# Designing a minibinder against a GH32 C-terminal domain-containing protein

The target is a GH32 C-terminal domain-containing protein from Micrococcales.

Target sequence: MDSGTRLVAHDGYADILTAVDTPVSFRLQANFEIEEGTREVGVLLRASEDGDEGYALRLEPQRSRLVLDRWPRRVAGTEQWHVAGDVPFAVELERPCPIGPGAHELDIIVDRDLCVATLDDATVLSTRLYDRLTGRAGAFVGEGAATISQFTIASRDHEKTVVSVDENRAFTPSV

Starting binder: GVYLKEGYSEEFKKRVEELIKEAFEELKKSGERKQIFIYEIGDYDVAIIVFKDNVIAVPHRKR

Co-folded model of the target and the binder:
Amino acid sequence: MDSGTRLVAHDGYADILTAVDTPVSFRLQANFEIEEGTREVGVLLRASEDGDEGYALRLEPQRSRLVLDRWPRRVAGTEQWHVAGDVPFAVELERPCPIGPGAHELDIIVDRDLCVATLDDATVLSTRLYDRLTGRAGAFVGEGAATISQFTIASRDHEKTVVSVDENRAFTPSV
Amino acid sequence: GVYLKEGYSEEFKKRVEELIKEAFEELKKSGERKQIFIYEIGDYDVAIIVFKDNVIAVPHRKR
Repeated sequence: MDSGTRLVAHDGYADILTAVDTPVSFRLQANFEIEEGTREVGVLLRASEDGDEGYALRLEPQRSRLVLDRWPRRVAGTEQWHVAGDVPFAVELERPCPIGPGAHELDIIVDRDLCVATLDDATVLSTRLYDRLTGRAGAFVGEGAATISQFTIASRDHEKTVVSVDENRAFTPSV
Repeated sequence: GVYLKEGYSEEFKKRVEELIKEAFEELKKSGERKQIFIYEIGDYDVAIIVFKDNVIAVPHRKR
């Protein structure tokens, strides 16, 4: 299905999650059509079944940045922020980038504790995800609307390419 | 650009540079706009993100 799913959150968040956990290593690709005025949109990685814990990779158009941080986050009108709101997350990384309304492409590789993401084939974010090795993937919007399409997750059954510095030694003949 | 900073051995830098060359060749053959490679090199996982006219390499020490 490539026509897309429109997520709308008038306040707080709206999300969708995969029905099962993602593999330990996977590639996630998604296209977003971001509506004017949207505060944030993005994906959840290794999230709990209810979406209340995990990692969020989010596009923040009004702040012109791409952010990865640990979720849980404060949920409007709940006591959740007492559990998470004052605790610094172990992984928080941001990259400045212009993010206008309209079309954006997100491409993410998660390989065990390594996360490598690109936005629009330009902005790169690469970091480790220390706390969670399992969970679901999803998409979300915060205060606004976006259409998510071509949301795909492919297992990376192929092992990493192992390159040893010693295995790469070239021998130089004395002659 | 390439983001190899100080503190890496010359052998490590050379290997990453070789992998960058291979990544550009693979991108050219594939015809894709971008490819992402992850290599295990010594004590590091190295992410190489190659675009048509740009490359970014990010080493991450293993835990």

All structures and outcomes here are computer predictions, not laboratory measurements.

## Gly42Val/Arg61Leu

Q: What do Gly42Val and Arg61Leu do for the starting binder, our first incumbent?

A: The design ranks about the same, so the incumbent stays. Loop residue Gly42 only grazes target Val163, and valine finds no lasting partner. Position 61 hydrogen-bonds to target Arg128 through its backbone, which leucine can do equally well.

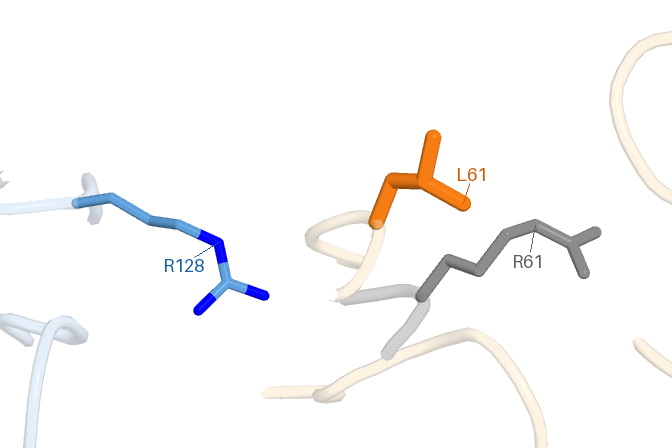
Arg61Leu beside target Arg128, with the old side chain gray, the new one orange and target residues blue. The close-ups each come from a single predicted structure, whose polar contacts are dashed; the discussion ignores those that don't recur across predictions.

## Arg15Asn

Q: How does Arg15Asn, in the binder's helix, compare?

A: Computed binding holds steady, and the change is dropped. Arginine rests against target Val163 and Asn168, while the shorter asparagine just brushes Ser164 and Val165. The arginine's contacts apparently contribute little.

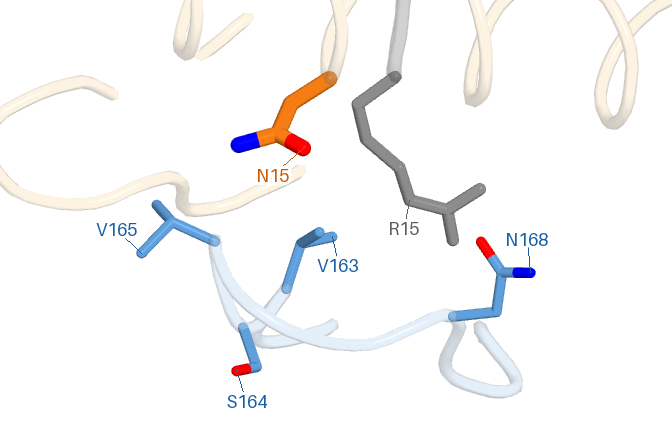
Arg15Asn with target Val163, Ser164, Val165 and Asn168.

## Arg33Glu/Ile38Lys

Q: What follows from Arg33Glu in a loop and Ile38Lys in the first strand?

A: The design ranks far lower, with no reliably predicted complex, and is discarded. In the incumbent, Arg33 forms salt bridges with target Glu105 and Asp121, and Ile38 lies against target Leu114. Glutamate would face like charges, and lysine would bring charge to a hydrophobic contact. Either could be responsible.

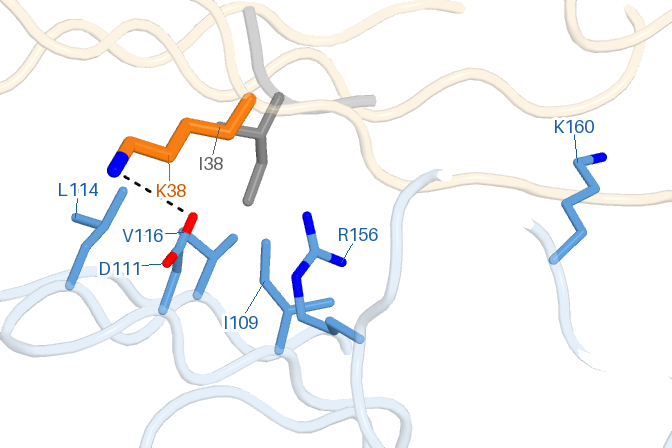
Ile38Lys near target Ile109, Asp111, Leu114 and Val116.

## Ile38Leu/Ala47Lys

Q: How does the binder fare with Ile38Leu and Ala47Lys?

A: Computed binding goes down sharply, the placement becomes uncertain, and the incumbent remains. Ala47, in the second strand, sits against target Val116, where a long, charged lysine probably cannot fit. Leucine could also disturb the contact with target Leu114, so the cause is not isolated.

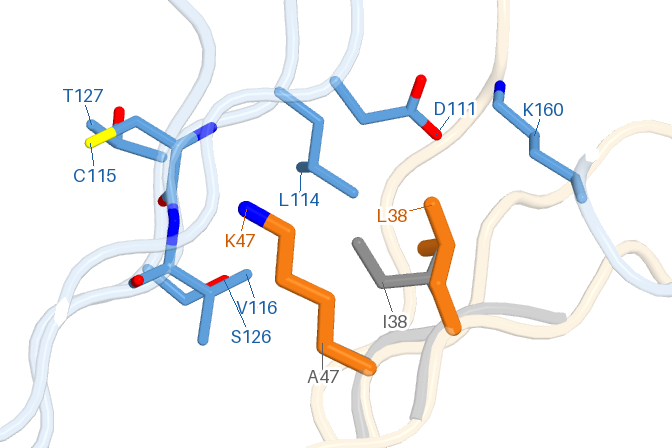
Ile38Leu/Ala47Lys laid onto the earlier pose, near target Leu114, Val116 and Ser126.

## Arg63His

Q: What happens at the binder's C-terminus with Arg63His?

A: The ranking is essentially unchanged, and arginine stays. Both side chains lean on target Tyr130, and histidine adds a hydrogen bond to it. Such a bond at a chain end may merely replace one to water.

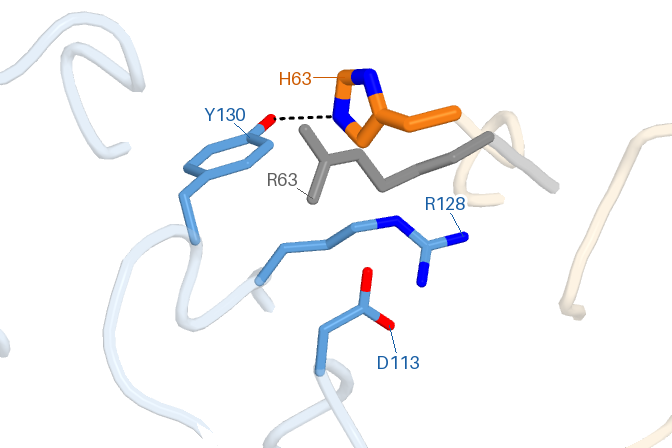
Arg63His with target Asp113, Arg128 and Tyr130.

## Ile36Leu

Q: Does Ile36Leu, a swap between isomers, make a difference?

A: It ranks lower and is rejected. From the first strand, isoleucine touches target Ile109 and Val116, whereas leucine keeps only Ile109. The binder moves, and its Asp45 loses a salt bridge to target Lys160. Isoleucine's branching near the backbone probably suits both the strand and this hydrophobic patch.

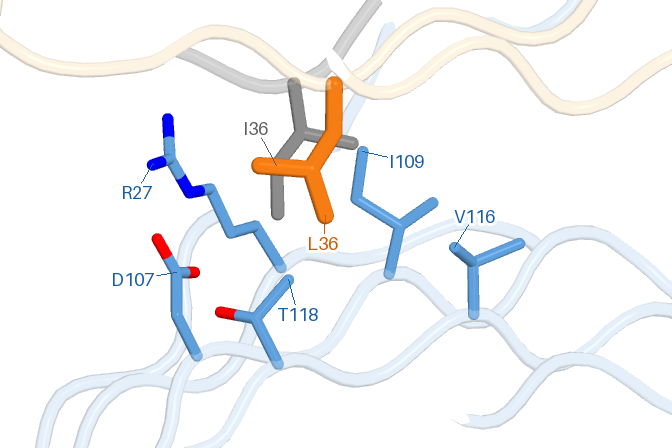
Ile36Leu near target Ile109, Val116 and Thr118.

## Val58Glu

Q: What does Val58Glu do in the third strand?

A: Computed binding goes up, making this design the incumbent. Valine simply rests against target Ser126. Glutamate hydrogen-bonds to that serine and reaches target Arg95 for a salt bridge, so the gain likely comes from giving two polar neighbours a complementary partner.

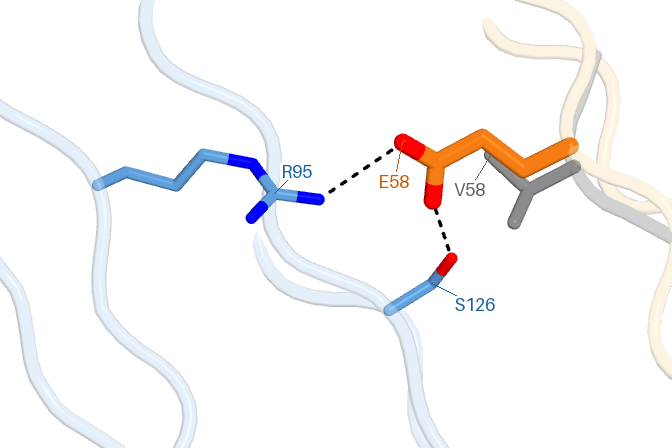
Val58Glu with target Arg95 and Ser126.

## Tyr8Glu/Phe12Leu

Q: Where does replacing two aromatics, Tyr8Glu and Phe12Leu, leave the design?

A: It ranks level with the incumbent and is set aside. Neither loop position 8 nor helix position 12 contacts the target consistently, before or after, which fits the lack of effect.

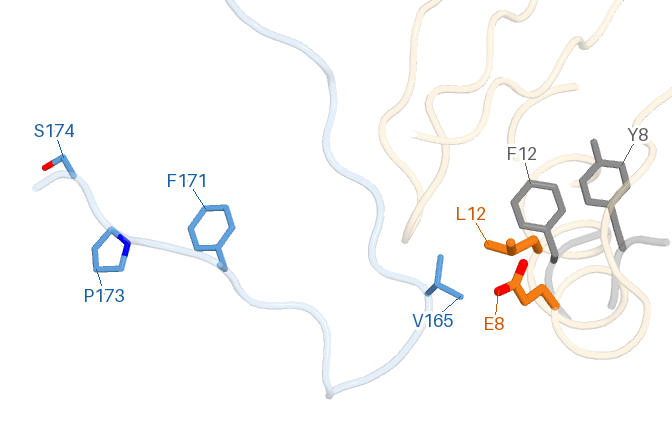
Tyr8Glu/Phe12Leu with target Val165, Phe171, Pro173 and Ser174.

## Tyr8Phe/Phe51Leu

Q: And what of Tyr8Phe with Phe51Leu?

A: This pair ranks lower and is not kept. Phe51, in the second strand, spans target Asp121, Ala122 and Val124. The smaller leucine misses Val124, and the binder repositions. Since position 8 still has no regular partner, the lost ring at 51 is the likelier cause, though it is not tested alone.

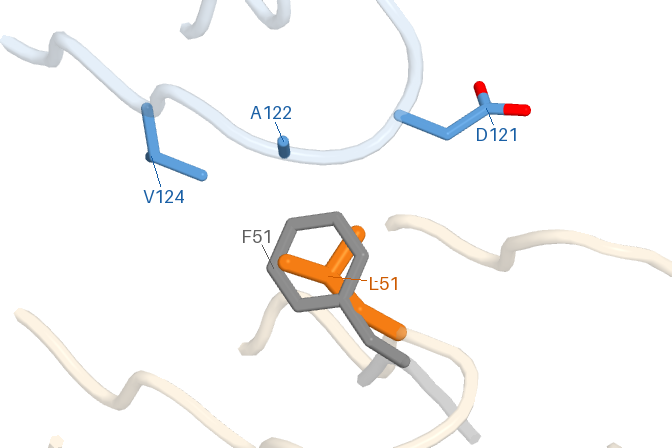
Phe51Leu with target Asp121, Ala122 and Val124, the old binder laid onto the new pose.

## Glu40Asp

Q: What comes of shortening a first-strand acid with Glu40Asp?

A: Computed binding hardly moves, and glutamate is retained. Glu40 makes backbone-to-backbone hydrogen bonds with target Thr161 and Val163, while aspartate only skims Val163 and Ser164. The contacts do not explain why losing these bonds costs so little.

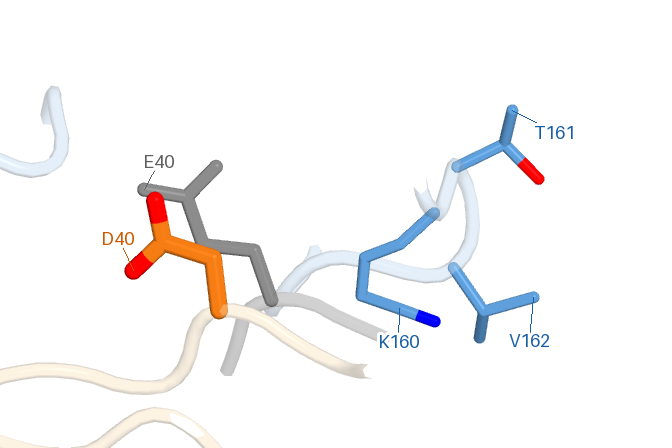
Glu40Asp with target Lys160, Thr161 and Val162.

## Arg61Pro

Q: How does the end of the third strand respond to Arg61Pro?

A: The design ties with the incumbent, which stays. The backbone hydrogen bond to target Arg128 survives with proline, as it does with leucine, suggesting that the side chain matters little here.

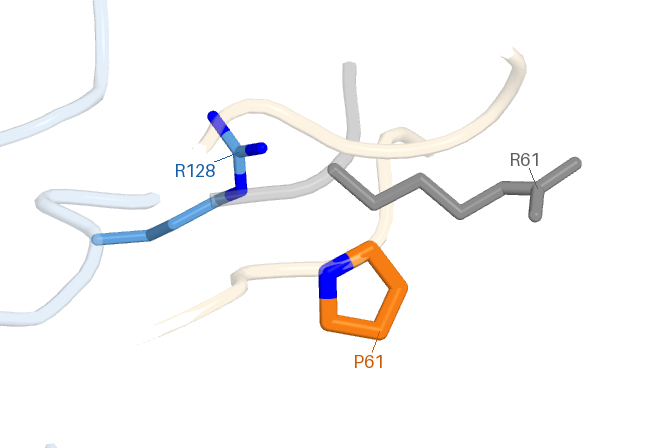
Arg61Pro beside target Arg128.

## Arg33Tyr/Ile56Phe

Q: What is the effect of adding two rings, Arg33Tyr and Ile56Phe?

A: Computed binding goes down, and neither change is kept. Tyrosine lies against target Asp121 but cannot replace arginine's salt bridges to it and Glu105. Phe56, in the third strand, meets target Val124 just as isoleucine does, so the missing charge is the stronger suspect.

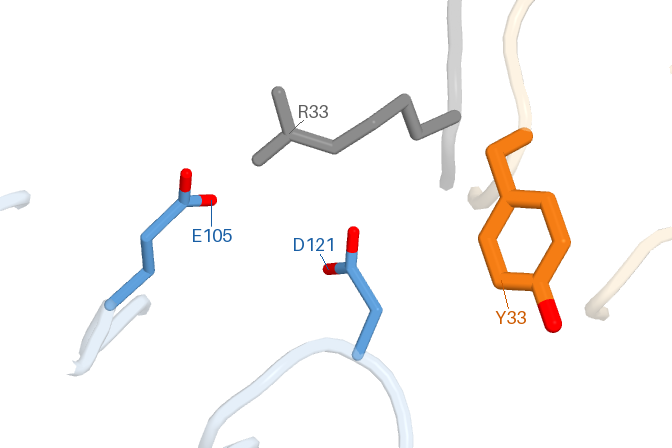
Arg33Tyr with target Glu105 and Asp121.

## Leu19Met/Arg33Tyr

Q: What if Arg33Tyr comes with Leu19Met in the helix?

A: The design ranks lower, leaving the incumbent in place. Methionine gains a contact with target Val163, but Tyr33 only grazes target Arg27. As the binder shifts, its Lys34 also loses a salt bridge to target Asp107 and a hydrogen bond to Thr118. Every design lacking Arg33 falls behind, which suggests its charge matters, although each carries a second change.

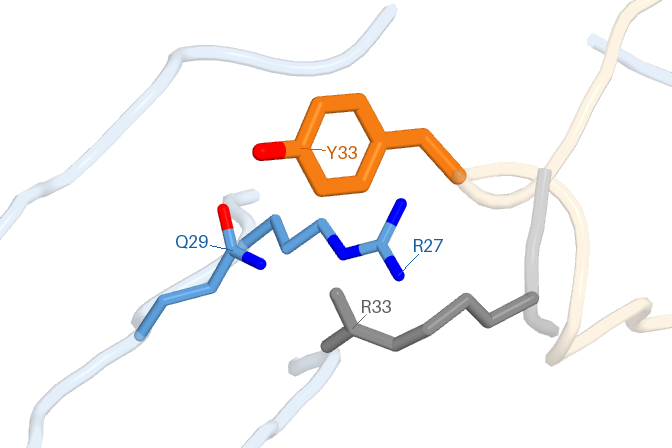
Arg33Tyr with target Arg27 and Gln29, the old binder laid onto the new pose.

## Leu19Tyr/Ile38Thr

Q: How do Leu19Tyr and Ile38Thr compare with the incumbent?

A: They rank lower and are dropped. Tyr19, like the leucine, makes no persistent target contact. Thr38 still touches target Leu114 and adds a hydrogen bond to Asp111 as the binder resettles. That bond may not repay the lost hydrophobic bulk, or tyrosine may disturb the binder's own fold.

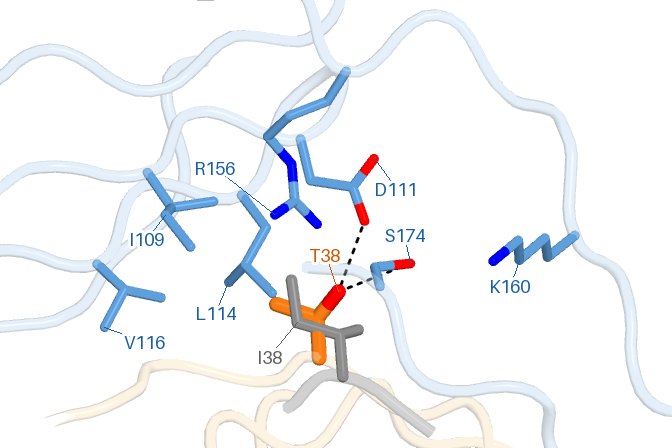
Ile38Thr near target Ile109, Asp111, Leu114 and Val116.

## Ile49Val/Asn54Arg

Q: What results from Ile49Val in the second strand and Asn54Arg in the third?

A: The design ranks higher and becomes the incumbent. Valine keeps isoleucine's contact with target Val124 but gives up Val116. Where asparagine has no regular partner, arginine lies along target Ala122 and hydrogen-bonds to its backbone. Arginine's reach may help, or the smaller valine may ease the binder into its new position; the two cannot be separated.

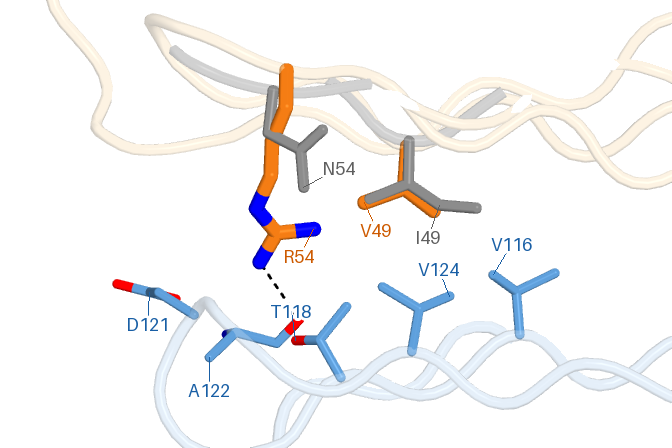
Ile49Val/Asn54Arg with target Val116, Thr118, Asp121, Ala122 and Val124.

## Val2Lys/Tyr39Phe

Q: What do Val2Lys and Tyr39Phe bring?

A: Computed binding goes up, and both changes enter the incumbent. Position 2 stays out of regular contact. In the first strand, Tyr39 now rests against target Phe171, whereas phenylalanine settles against Val163 and Val165. The complex rearranges, bringing binder Arg15 and Leu19 onto target Val165 and binder Ile38 onto Val162. Losing the hydroxyl plausibly suits these valines, though Lys2 may contribute indirectly.

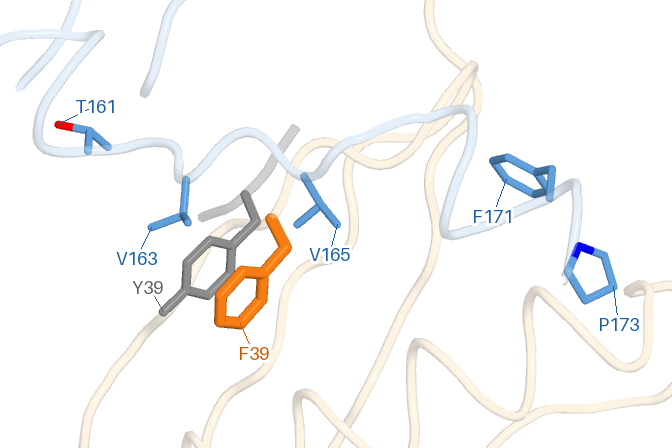
Tyr39Phe with target Thr161, Val163, Val165, Phe171 and Pro173.

## Ile56Tyr

Q: How does Ile56Tyr alter the picture?

A: It ranks about the same and is not adopted. Tyrosine keeps the contact with target Val124, extends to Leu125 and hydrogen-bonds to Ser126. Meanwhile binder Glu58 loses its bonds to target Arg95 and Ser126, so the two side chains seem to compete for one site.

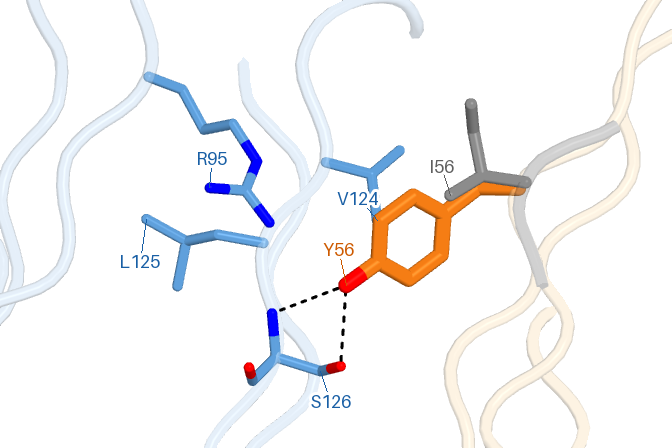
Ile56Tyr with target Arg95, Val124, Leu125 and Ser126.

## What the target wants

The best design carries Val2Lys/Tyr39Phe/Ile49Val/Asn54Arg/Val58Glu. It ranks far higher than the start, and its interface is predicted with confidence.

Final binder: GKYLKEGYSEEFKKRVEELIKEAFEELKKSGERKQIFIFEIGDYDVAIVVFKDRVIAEPHRKR

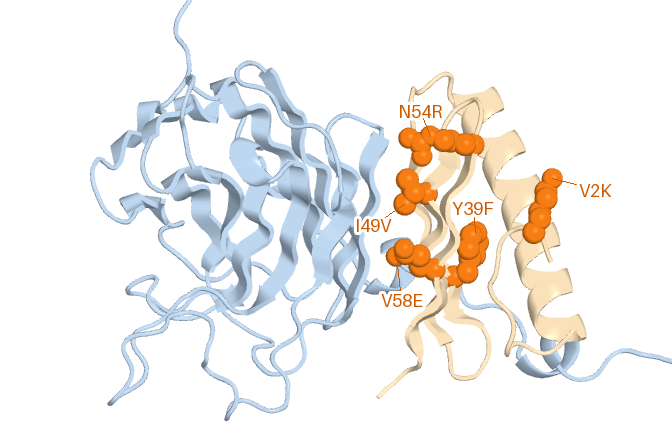
The final complex, with the target pale blue, the binder pale orange and side chains that differ from the start as orange spheres.

The predictions favor a closely fitted hydrophobic centre. Binder Ile36, Ile38 and the small Ala47 cover target Ile109, Leu114 and Val116, while Val49, Phe51 and Ile56 gather around target Val124. Binder Phe39 meets target Val163 and Val165, in a stretch that pairs with the backbone of binder residues 38 and 40.

Around this centre, they favor complementary polar groups: binder Arg33 and Lys34 facing target Glu105, Asp107 and Asp121, and binder Glu58 engaging target Arg95 and Ser126. Glu58 is the only gain traced to a single change. Binder Arg54 reaches the backbone of target Ala122, and binder Asp45 and His60 hold target Arg128 and Ser126, although the latter two binder residues are never varied.

Binder positions 8, 12, 15, 40, 42, 61 and 63 tolerate the changes tried. The predictions argue against leucine at 36 and, less certainly because the changes come in pairs, against removing the positive charge at 33, replacing Ile38, placing lysine at 47 or shrinking Phe51. An added hydrogen bond does not by itself improve computed binding, particularly when it displaces an existing one.